Substitutions in a nanobody against a bacterial response regulator

Target, a bacterial response regulator: MTEPIKILIVDDEEDFCFFVHKNLTNTGKFEVYVATNGKYGLELAQTKKPDMILLDLIMPDMSGDEVAQALKNNSETENIPITFLTALVTREDSSDGVMKKIGEKYFIAKPVRTLELVGAIVERLEGC

Starting nanobody, numbered sequentially along the chain: QVQLVESGGGLVQAGGSLRLSCAASGRTLSKYNMGWFRQAPGKEREFVAVVLALADLTDYAHSVKGRFTISRDNAKNTVYLQMNSLKPEDTAVYYCAVARYSPYLTRADYWGQGTQVTVSS

A model of the two together, with the target as the first chain:
């Protein structure tokens, strides 16, 4: 029996979180946790031990950079792969494998289609 | 040494049906996304359909949605395209493609040689 892939999304846009949660859950292969702020995101990372975190850069109160730094500074969460999912990065037209590595960070441009997001998740997890 | 061989093409009247098959050899492709493209004479190759390795998720070009169905059989290392309600505009060479990580096959790892589908009016 194969357990689902645990995904935590940390993003203050509630409608976006709802659609990602629904679309990934409907595949039958993911268990998705949602945090709409950085502090709750840190709590869920520790208590749920997700396999991967999708993290927005621009959030009120605690930015995605601050969340990522806090995750890396905690021995219980430091090894959880992080991929930033953000409008701050542009994508090339007609590209579907759009995860970019810039320095040590991985990025996916918003907006993203569900199949593109699934493909990026699989690629990120196999690269670990 | 991976080889993709399409079959099932041919001549069919408008409104008819065909089932294309693409059998893979040289590697088990159960972890690959698999799909179909087509190219009419003088036109660019265009996406038709894809089925992902994860949970058999599918998507289709708008022009074929509701008429074509993609499926896969990992035990036979084969992807299928059931084409119903065929139109003359569906006339093309159909190519199988596979990719490990590319969900719309824009970075395909392997391509088939193609099979001709001709839809007469």
């Amino acid at each position: 029996m194969t357990e689902p892939i645990k995904i935590l999304i940390v993003d203050d846009e509630e409608d976006f979180c709802f659609f990602v949660h629904k679309n990934l859950t409907n595949t039958g292969k993911f268990e998705v946790y949602v945090a709409t702020n950085g502090k709750y995101g840190l709590e869920l990372a520790q208590t749920k031990k997700p396999d991967m975190i999708l993290l927005d850069l621009i959030m009120p109160d605690m930015s995605g950079d601050e969340v990522a730094q806090a995750l890396k500074n905690n021995s219980e969460t430091e090894n959880i792969p992080i991929t930033f999912l953000t409008a701050l990065v542009t994508r090339e037209d007609s590209s579907d494998g759009v995860m970019k590595k810039i320095g040590e960070k991985y990025f996916i441009a918003k907006p993203v289609r569900t199949l593109e997001l699934v493909g990026a998740i699989v690629e990120r997890l196999e690269g670990c | 040494q991976v080889q993709l061989v399409e079959s099932g093409g041919g001549l069919v009247q408008a409104g008819g049906s065909l089932r294309l098959s693409c059998a893979a050899s040289g590697r088990t492709l159960s972890k690959y996304n698999m799909g179909w493209f087509r190219q009419a004479p003088g036109k660019e190759r265009e996406f038709v359909a894809v089925v992902l390795a994860l949970a058999d998720l599918t998507d289709y070009a708008h022009s074929v949605k509701g008429r074509f169905t993609i499926s896969r059989d990992n035990a036979k290392n084969t992807v299928y395209l059931q084409m119903n309600s065929l139109k003359p505009e569906d006339t093309a060479v159909y190519y199988c493609a596979v990719a490990r990580y590319s969900p719309y096959l824009t970075r395909a790892d392997y391509w088939g040689q193609g099979t001709q589908v001709t839809v007469s009016s």

All structures and outcomes described here are predictions from a structural model, and none has been verified by measurement.

Mutant 1. The binder takes Ser102Val in CDR3, where serine hydrogen-bonds to target Asp96. Predicted binding versus the starting design: far weaker. The model cannot place the mutant reliably. Valine removes a hydroxyl and adds a branched side chain, and either could be responsible. The starting sequence remains the working design.

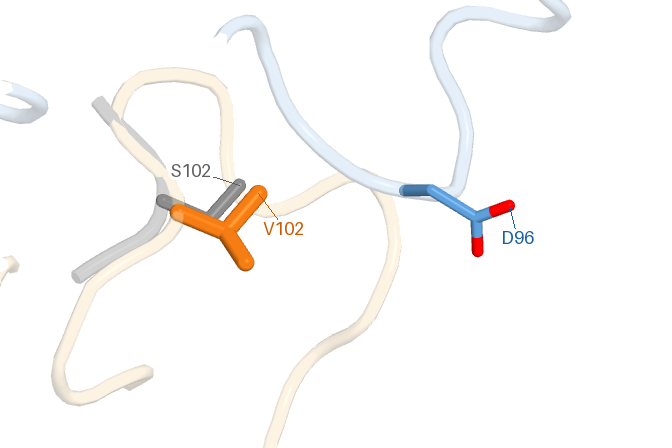
Ser102Val beside target Asp96, with the old side chain in gray, the new one in orange and the target residue in blue. Only one of the repeated predictions is pictured each time, with dashes for its possible hydrogen bonds; the text goes by what most predictions agree on, which may be fewer bonds.

Mutant 2. Leu54Phe in CDR2 is paired with Leu105Gly in CDR3. Binder Leu54 rests against target Lys29, Phe30 and Val118, while the Leu105 backbone hydrogen-bonds to target Asp96. This mutant is expected to gain affinity. Phe54 keeps leucine's partners and also reaches target Ile5 and Val122. Gly105 only grazes Asp96, and binder Ser102 and Pro103 lose their contacts with that residue. Better filling of a largely hydrophobic patch may outweigh these losses, though neither substitution is tested alone. Both enter the working design.

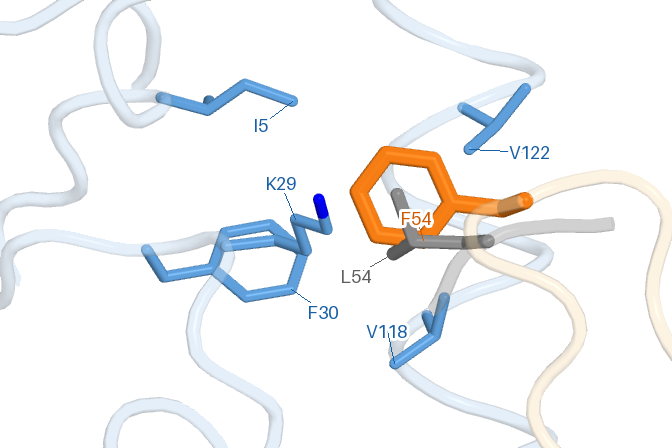
Leu54Phe among target Ile5, Lys29, Phe30, Val118 and Val122.

Mutant 3. The binder substitutions are Leu52Val and Tyr101Arg. Leu52, in CDR2, lies against target Leu115 and Val118. Tyr101, in CDR3, contacts target Val122 and Glu123 and hydrogen-bonds to Glu126. The computed effect on binding is strongly unfavorable. No dependable complex emerges. Valine may be too short to reach the helix, or arginine may replace the ring poorly despite the acidic residues nearby. Neither is kept.

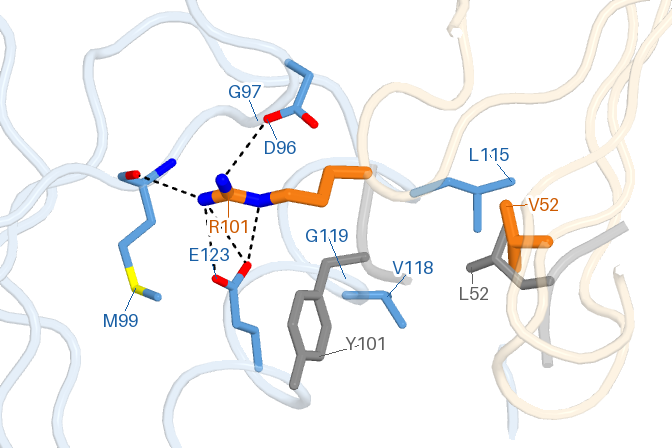
Tyr101Arg and Leu52Val with target residues including Asp96, Leu115, Val118 and Glu123.

Mutant 4. Leu52Tyr and Thr58Glu both alter CDR2, where Leu52 meets target Leu115 and Val118 and Thr58 just brushes Leu115. In the model, this looks like a much worse binder than the working design. Its position on the target is uncertain. Tyrosine could crowd the helix, and glutamate could bring an unpaired charge near a nonpolar surface. The pair is dropped.

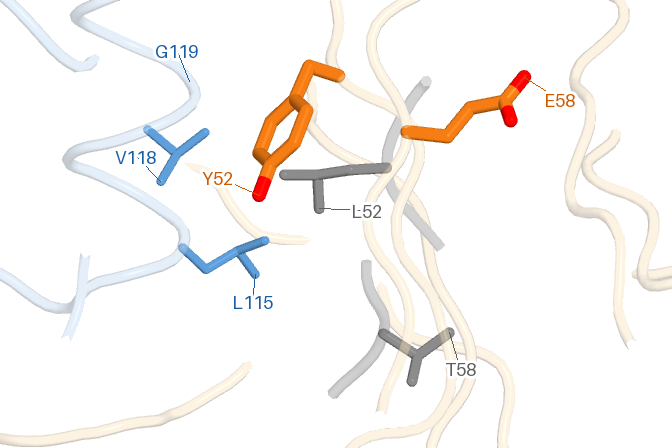
Leu52Tyr and Thr58Glu near target Leu115, Val118 and Gly119.

Mutant 5. Leu57Ile accompanies Tyr101Phe. Binder Leu57, in CDR2, touches target Thr27, Leu115 and Val118, and Tyr101 lies on target Val122 and Glu123 with a hydrogen bond to Glu126. In the modelled complex, the mutant binds far less favorably than the working design. It gives no trustworthy contacts. Isoleucine branches closer to the backbone and phenylalanine lacks the hydroxyl, but this pair alone cannot show which matters. The working design stands.

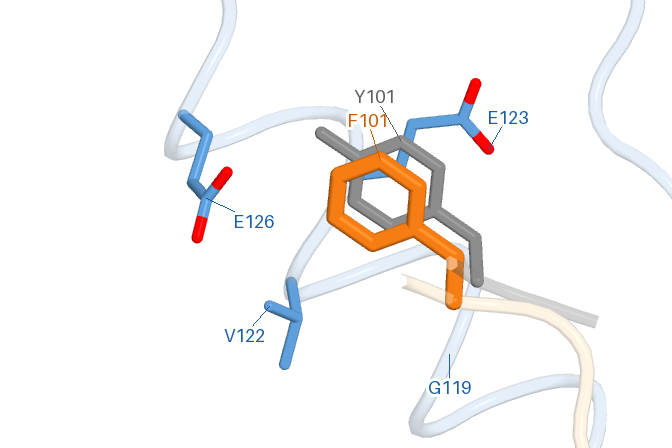
Tyr101Phe beside target Gly119, Val122, Glu123 and Glu126.

Mutant 6. CDR3 receives Arg100Lys and Tyr104Thr. Binder Arg100 forms a salt bridge with target Glu126, while Tyr104 leans on target Arg113 and Glu116 and has a backbone hydrogen bond to Asp96. Modelled binding versus the working design: much weaker. The binding geometry is unresolved. Lysine keeps the charge but may lack arginine's reach, and threonine probably cannot cover the surface that the ring does. Both are discarded.

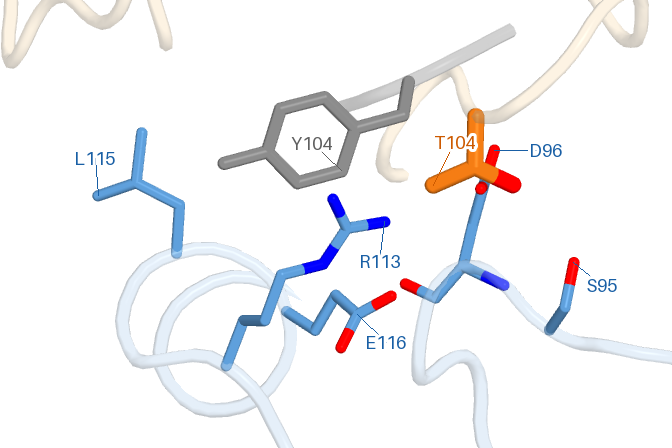
Tyr104Thr, laid onto the earlier design's pose, near target Asp96, Arg113 and Glu116.

Mutant 7. Ala55Gly in CDR2 comes with Arg107Lys in CDR3. Binder Ala55 touches target Lys29, and Arg107 contacts target Val98 and forms a salt bridge with Glu123. The mutant is predicted to keep roughly the affinity of the working design. Gly55 hardly reaches Lys29, and Lys107 trades arginine's partners for target Asp96. Either the salt bridge contributes little or the two substitutions offset each other. The working design is unchanged.

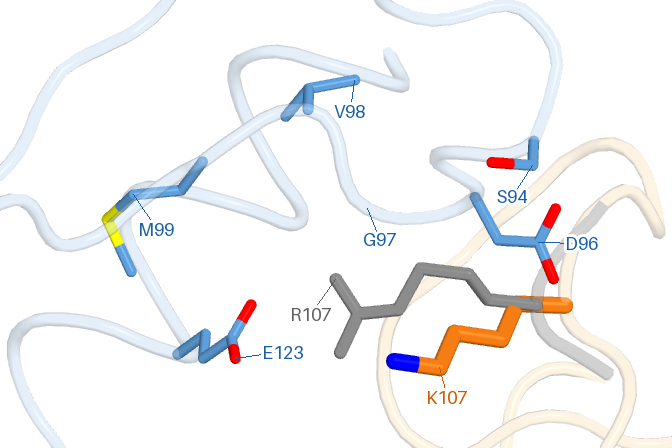
Arg107Lys with target residues including Asp96, Val98 and Glu123.

Mutant 8. Ala55Tyr and Pro103Tyr put aromatic rings into CDR2 and CDR3. Binder Ala55 sits against target Lys29, and Pro103 against target Leu115 and Glu116. The predicted effect on binding is highly unfavorable. The model finds no convincing arrangement. Either ring may be too bulky, and losing proline may also loosen CDR3. Neither is carried forward.

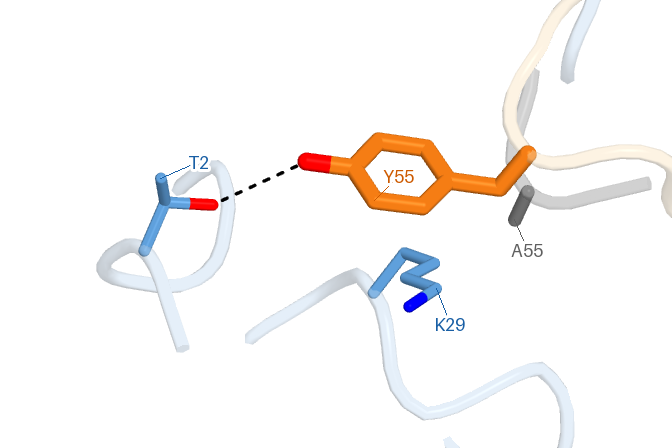
Ala55Tyr near target Thr2 and Lys29.

Mutant 9. Pro103His alone replaces the binder proline that contacts target Leu115 and Glu116. By prediction, this looks like a far poorer binder than the working design. New contacts cannot be assigned with confidence, but a substitution here is enough for a large loss. Proline probably supplies both a compact fit against the helix and a constrained backbone, and it stays.

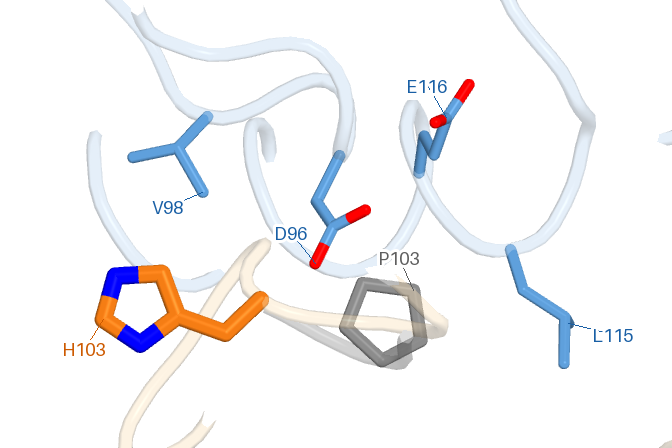
Pro103His, superimposed on the earlier design's pose, with target Asp96, Val98, Leu115 and Glu116.

Mutant 10. Ala55Ile is combined with Arg107Tyr. Binder Ala55 contacts target Lys29, while Arg107 rests on target Val98 and pairs with Glu123. The mutant is computed to bind much less favorably than the working design. No reliable placement results. Isoleucine may crowd the CDR2 turn, or tyrosine may not suit a site where flexible, positive arginine and lysine both appear tolerated. Both are set aside.

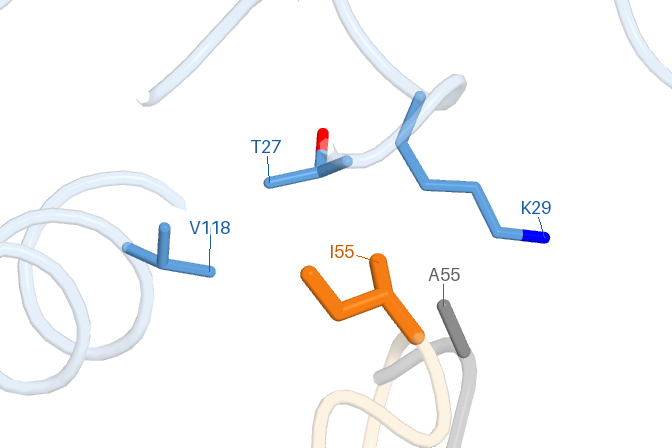
Ala55Ile beside target Thr27, Lys29 and Val118.

Mutant 11. The binder takes Leu57Ser and Thr106Leu. Leu57 nestles against target Thr27, Leu115 and Val118, whereas Thr106, in CDR3, only skims target Ser95 and Asp96. Expected binding versus the working design: far weaker. The complex is too uncertain to inspect. Serine would give up hydrophobic contact, and leucine would put nonpolar bulk beside a polar loop, so either could contribute. Neither is retained.

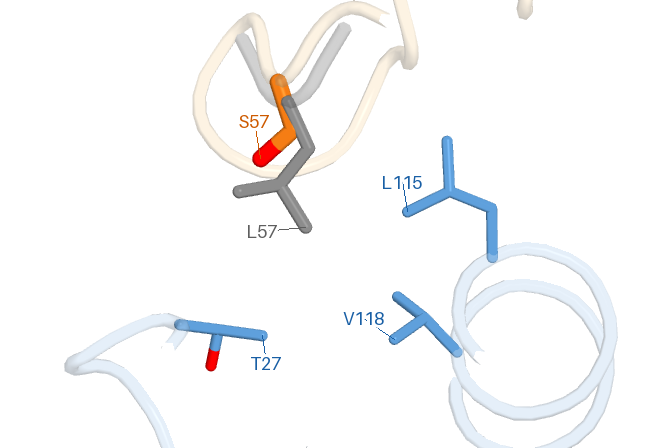
Leu57Ser, laid onto the earlier design's pose, beside target Thr27, Leu115 and Val118.

Mutant 12. Phe54Thr and Leu57Lys change CDR2. Binder Phe54 contacts target Ile5, Lys29, Phe30, Val118 and Val122, and Leu57 contacts target Thr27, Leu115 and Val118. The mutant is predicted to lose a great deal of affinity. It has no well-defined binding mode. A small polar residue and a charged one probably cover this mostly nonpolar surface badly, though their shares cannot be separated. The working design stays as it is.

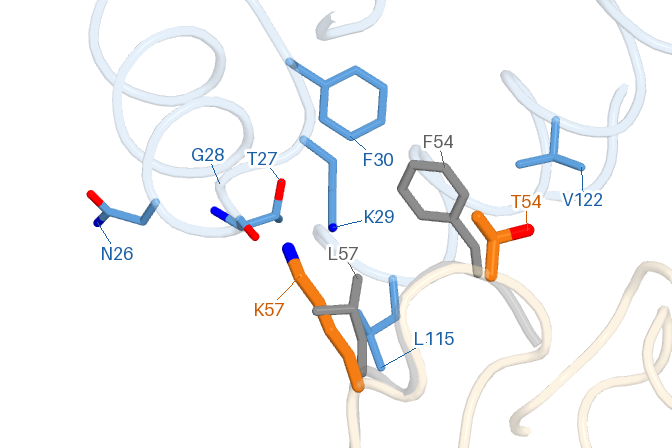
Phe54Thr and Leu57Lys, placed on the earlier design's pose, with target Thr27, Lys29, Phe30, Leu115 and Val122.

Mutant 13. Tyr101Phe is now paired with Thr106Ser. Binder Tyr101 touches target Val122 and Glu123 and hydrogen-bonds to Glu126, while Thr106 makes only glancing contact with target Ser95 and Asp96. The computed effect on binding is favorable. Phe101 lies against Val122, Glu123 and Glu126 without the hydrogen bond, Ser106 settles against Ser95, and binder Arg107 gains contact with target Gly97. The tyrosine hydroxyl thus seems dispensable, which points to Leu57Ile as the likelier problem in mutant 5. The gain may reflect a closer CDR3 fit from either substitution, and both join the working design.

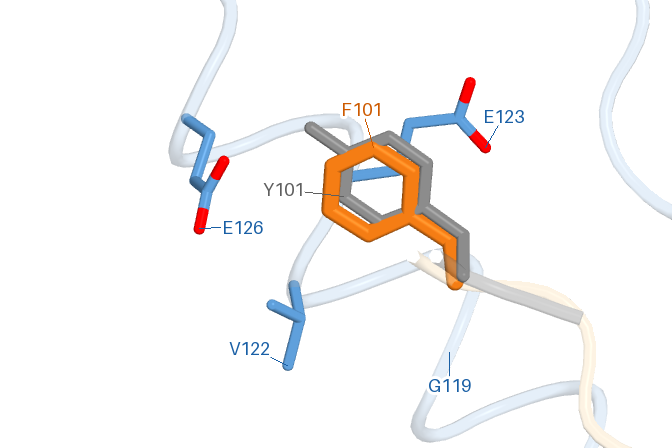
Tyr101Phe with target Gly119, Val122, Glu123 and Glu126.

Mutant 14. Ala55Gly, on its own, removes the binder methyl group at the contact with target Lys29. In the model, this looks like a better binder than the working design. Gly55 scarcely meets Lys29, but binder Ser102 gains a hydrogen bond to the backbone of target Asp96, and binder Arg107 shifts from target Gly97 to Val98. The local contacts do not explain the gain, although glycine may relax the turn and let the nanobody seat differently. In mutant 7, Arg107Lys or the earlier background may have masked this benefit. Gly55 is carried forward.

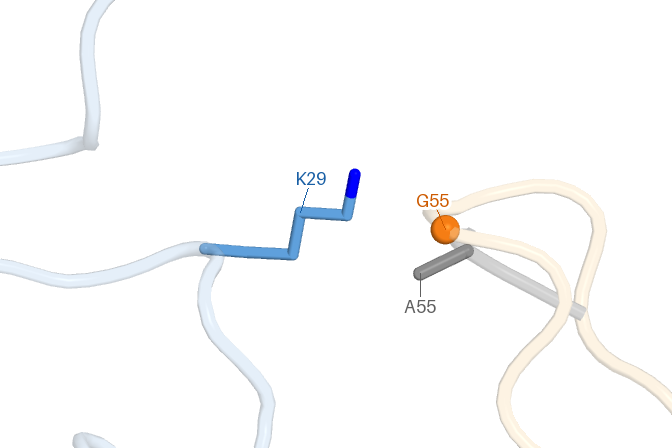
Ala55Gly beside target Lys29.

Mutant 15. Phe54Ile replaces the binder ring that spans target Ile5, Lys29, Phe30, Val118 and Val122. The mutant is predicted to bind less favorably than the working design. Ile54 retains only Lys29 and Val122, and binder Ser102 loses its hydrogen bond to target Asp96. Hydrophobicity alone appears insufficient, with the broad ring probably filling the patch better than a branched aliphatic chain. Phe54 stays.

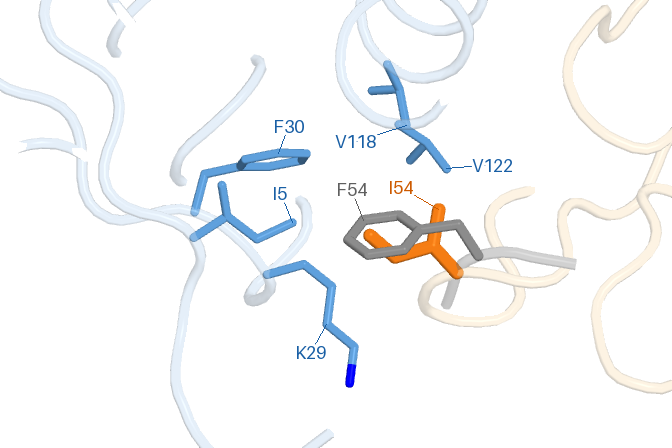
Phe54Ile among target Ile5, Lys29, Phe30, Val118 and Val122.

Mutant 16. Pro103Ala changes the binder proline that now touches target Asp96, Leu115 and Glu116. Predicted binding versus the working design: much weaker. Ala103 keeps only Leu115, and binder Ser102 and Tyr104 both lose their hydrogen bonds to Asp96. Tyr104 exchanges its packing against Asp96 for Leu115, while binder Arg107 picks up target Asp96 and Gly97. Since both smaller alanine and larger histidine fare badly, proline probably matters for shaping the loop as well as for its own contacts. It is retained.

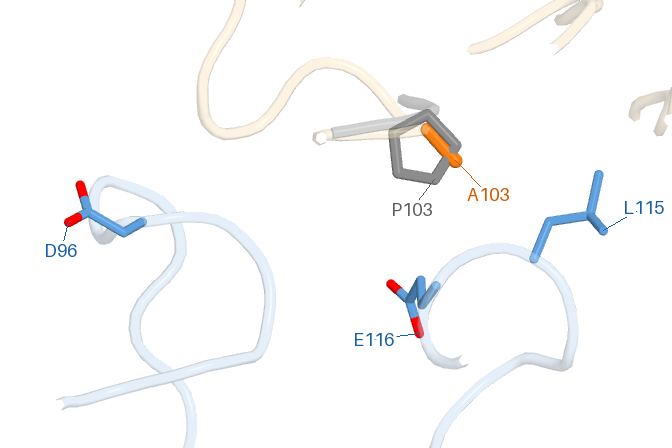
Pro103Ala near target Asp96, Leu115 and Glu116.

Mutant 17. Phe54Met comes with Gly105Asn. Binder Phe54 covers target Ile5, Lys29, Phe30, Val118 and Val122, and the Gly105 backbone now hydrogen-bonds to target Asp96. The mutant is expected to lose affinity sharply. The model settles on no credible complex. Flexible methionine may replace the ring poorly, or asparagine may disturb the backbone beside Asp96. Size alone is a doubtful explanation at 105, where the starting design carries leucine. Neither is adopted.

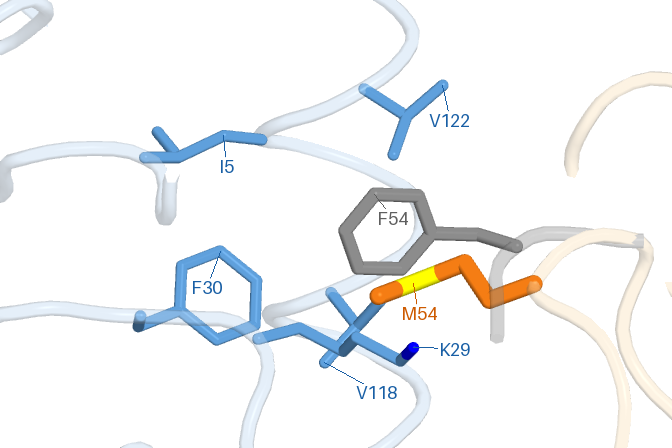
Phe54Met, superimposed on the earlier design's pose, among target Ile5, Lys29, Phe30, Val118 and Val122.

Mutant 18. The binder substitutions are Gly55Asn and Phe101Met. Gly55 lightly brushes target Lys29, and Phe101 lies along target Val122, Glu123 and Glu126. The modelled effect on binding is strongly unfavorable. The new contacts are uncertain. Asparagine may restrict the CDR2 turn, or methionine may lack the flat surface that suits the helix. Both are dropped.

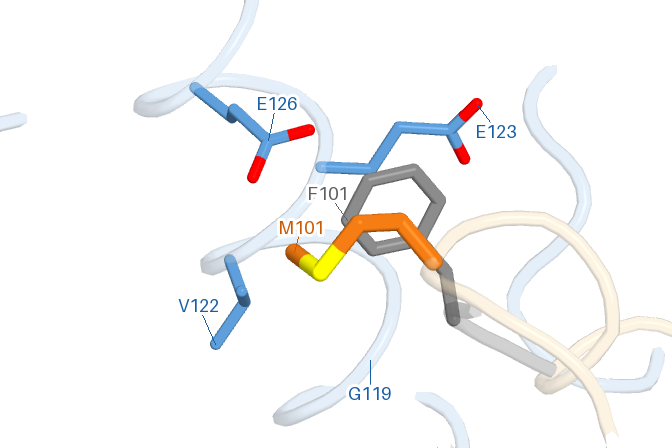
Phe101Met, laid onto the earlier design's pose, beside target Gly119, Val122, Glu123 and Glu126.

The best design overall is mutant 14, which carries Leu54Phe, Ala55Gly, Tyr101Phe, Leu105Gly and Thr106Ser. It is predicted to bind far better than the starting nanobody, with moderate confidence in the modelled interface.

Final sequence: QVQLVESGGGLVQAGGSLRLSCAASGRTLSKYNMGWFRQAPGKEREFVAVVLAFGDLTDYAHSVKGRFTISRDNAKNTVYLQMNSLKPEDTAVYYCAVARFSPYGSRADYWGQGTQVTVSS

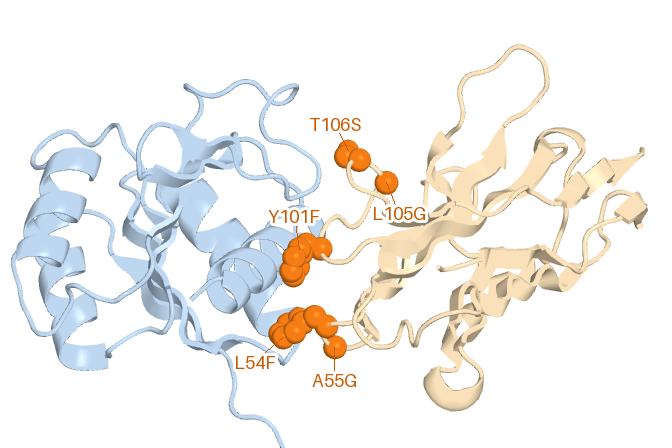
The final complex, with the target in pale blue, the binder in pale orange and the side chains that differ from the start as orange spheres.

Against this target, the predictions favor a CDR2 that covers the hydrophobic helix face at target Leu115, Val118 and Val122. Leucines at binder positions 52 and 57 suit this surface, and phenylalanine at 54 extends the contact to target Ile5 and Phe30. Glycine is preferred to alanine at binder position 55, despite making almost no contact itself.

In CDR3, they favor proline at 103 and an aromatic ring at 101, which needs no hydroxyl. Binder Arg100 and Arg107 pair with target Glu126 and Glu123, although lysine appears tolerable at 107, and binder Tyr104 covers target Arg113 and Glu116. The small binder residues Ser102, Gly105 and Ser106 join the Tyr104 backbone in hydrogen-bonding to target Asp96.

The clearest predicted liabilities in the binder, each tested alone, are valine at 102, histidine or alanine at 103 and, less severely, isoleucine at 54. Paired substitutions argue more tentatively against reshaping Leu52 or Leu57, placing polar residues on the hydrophobic patch, adding bulk at 55, or removing the rings at 101 and 104.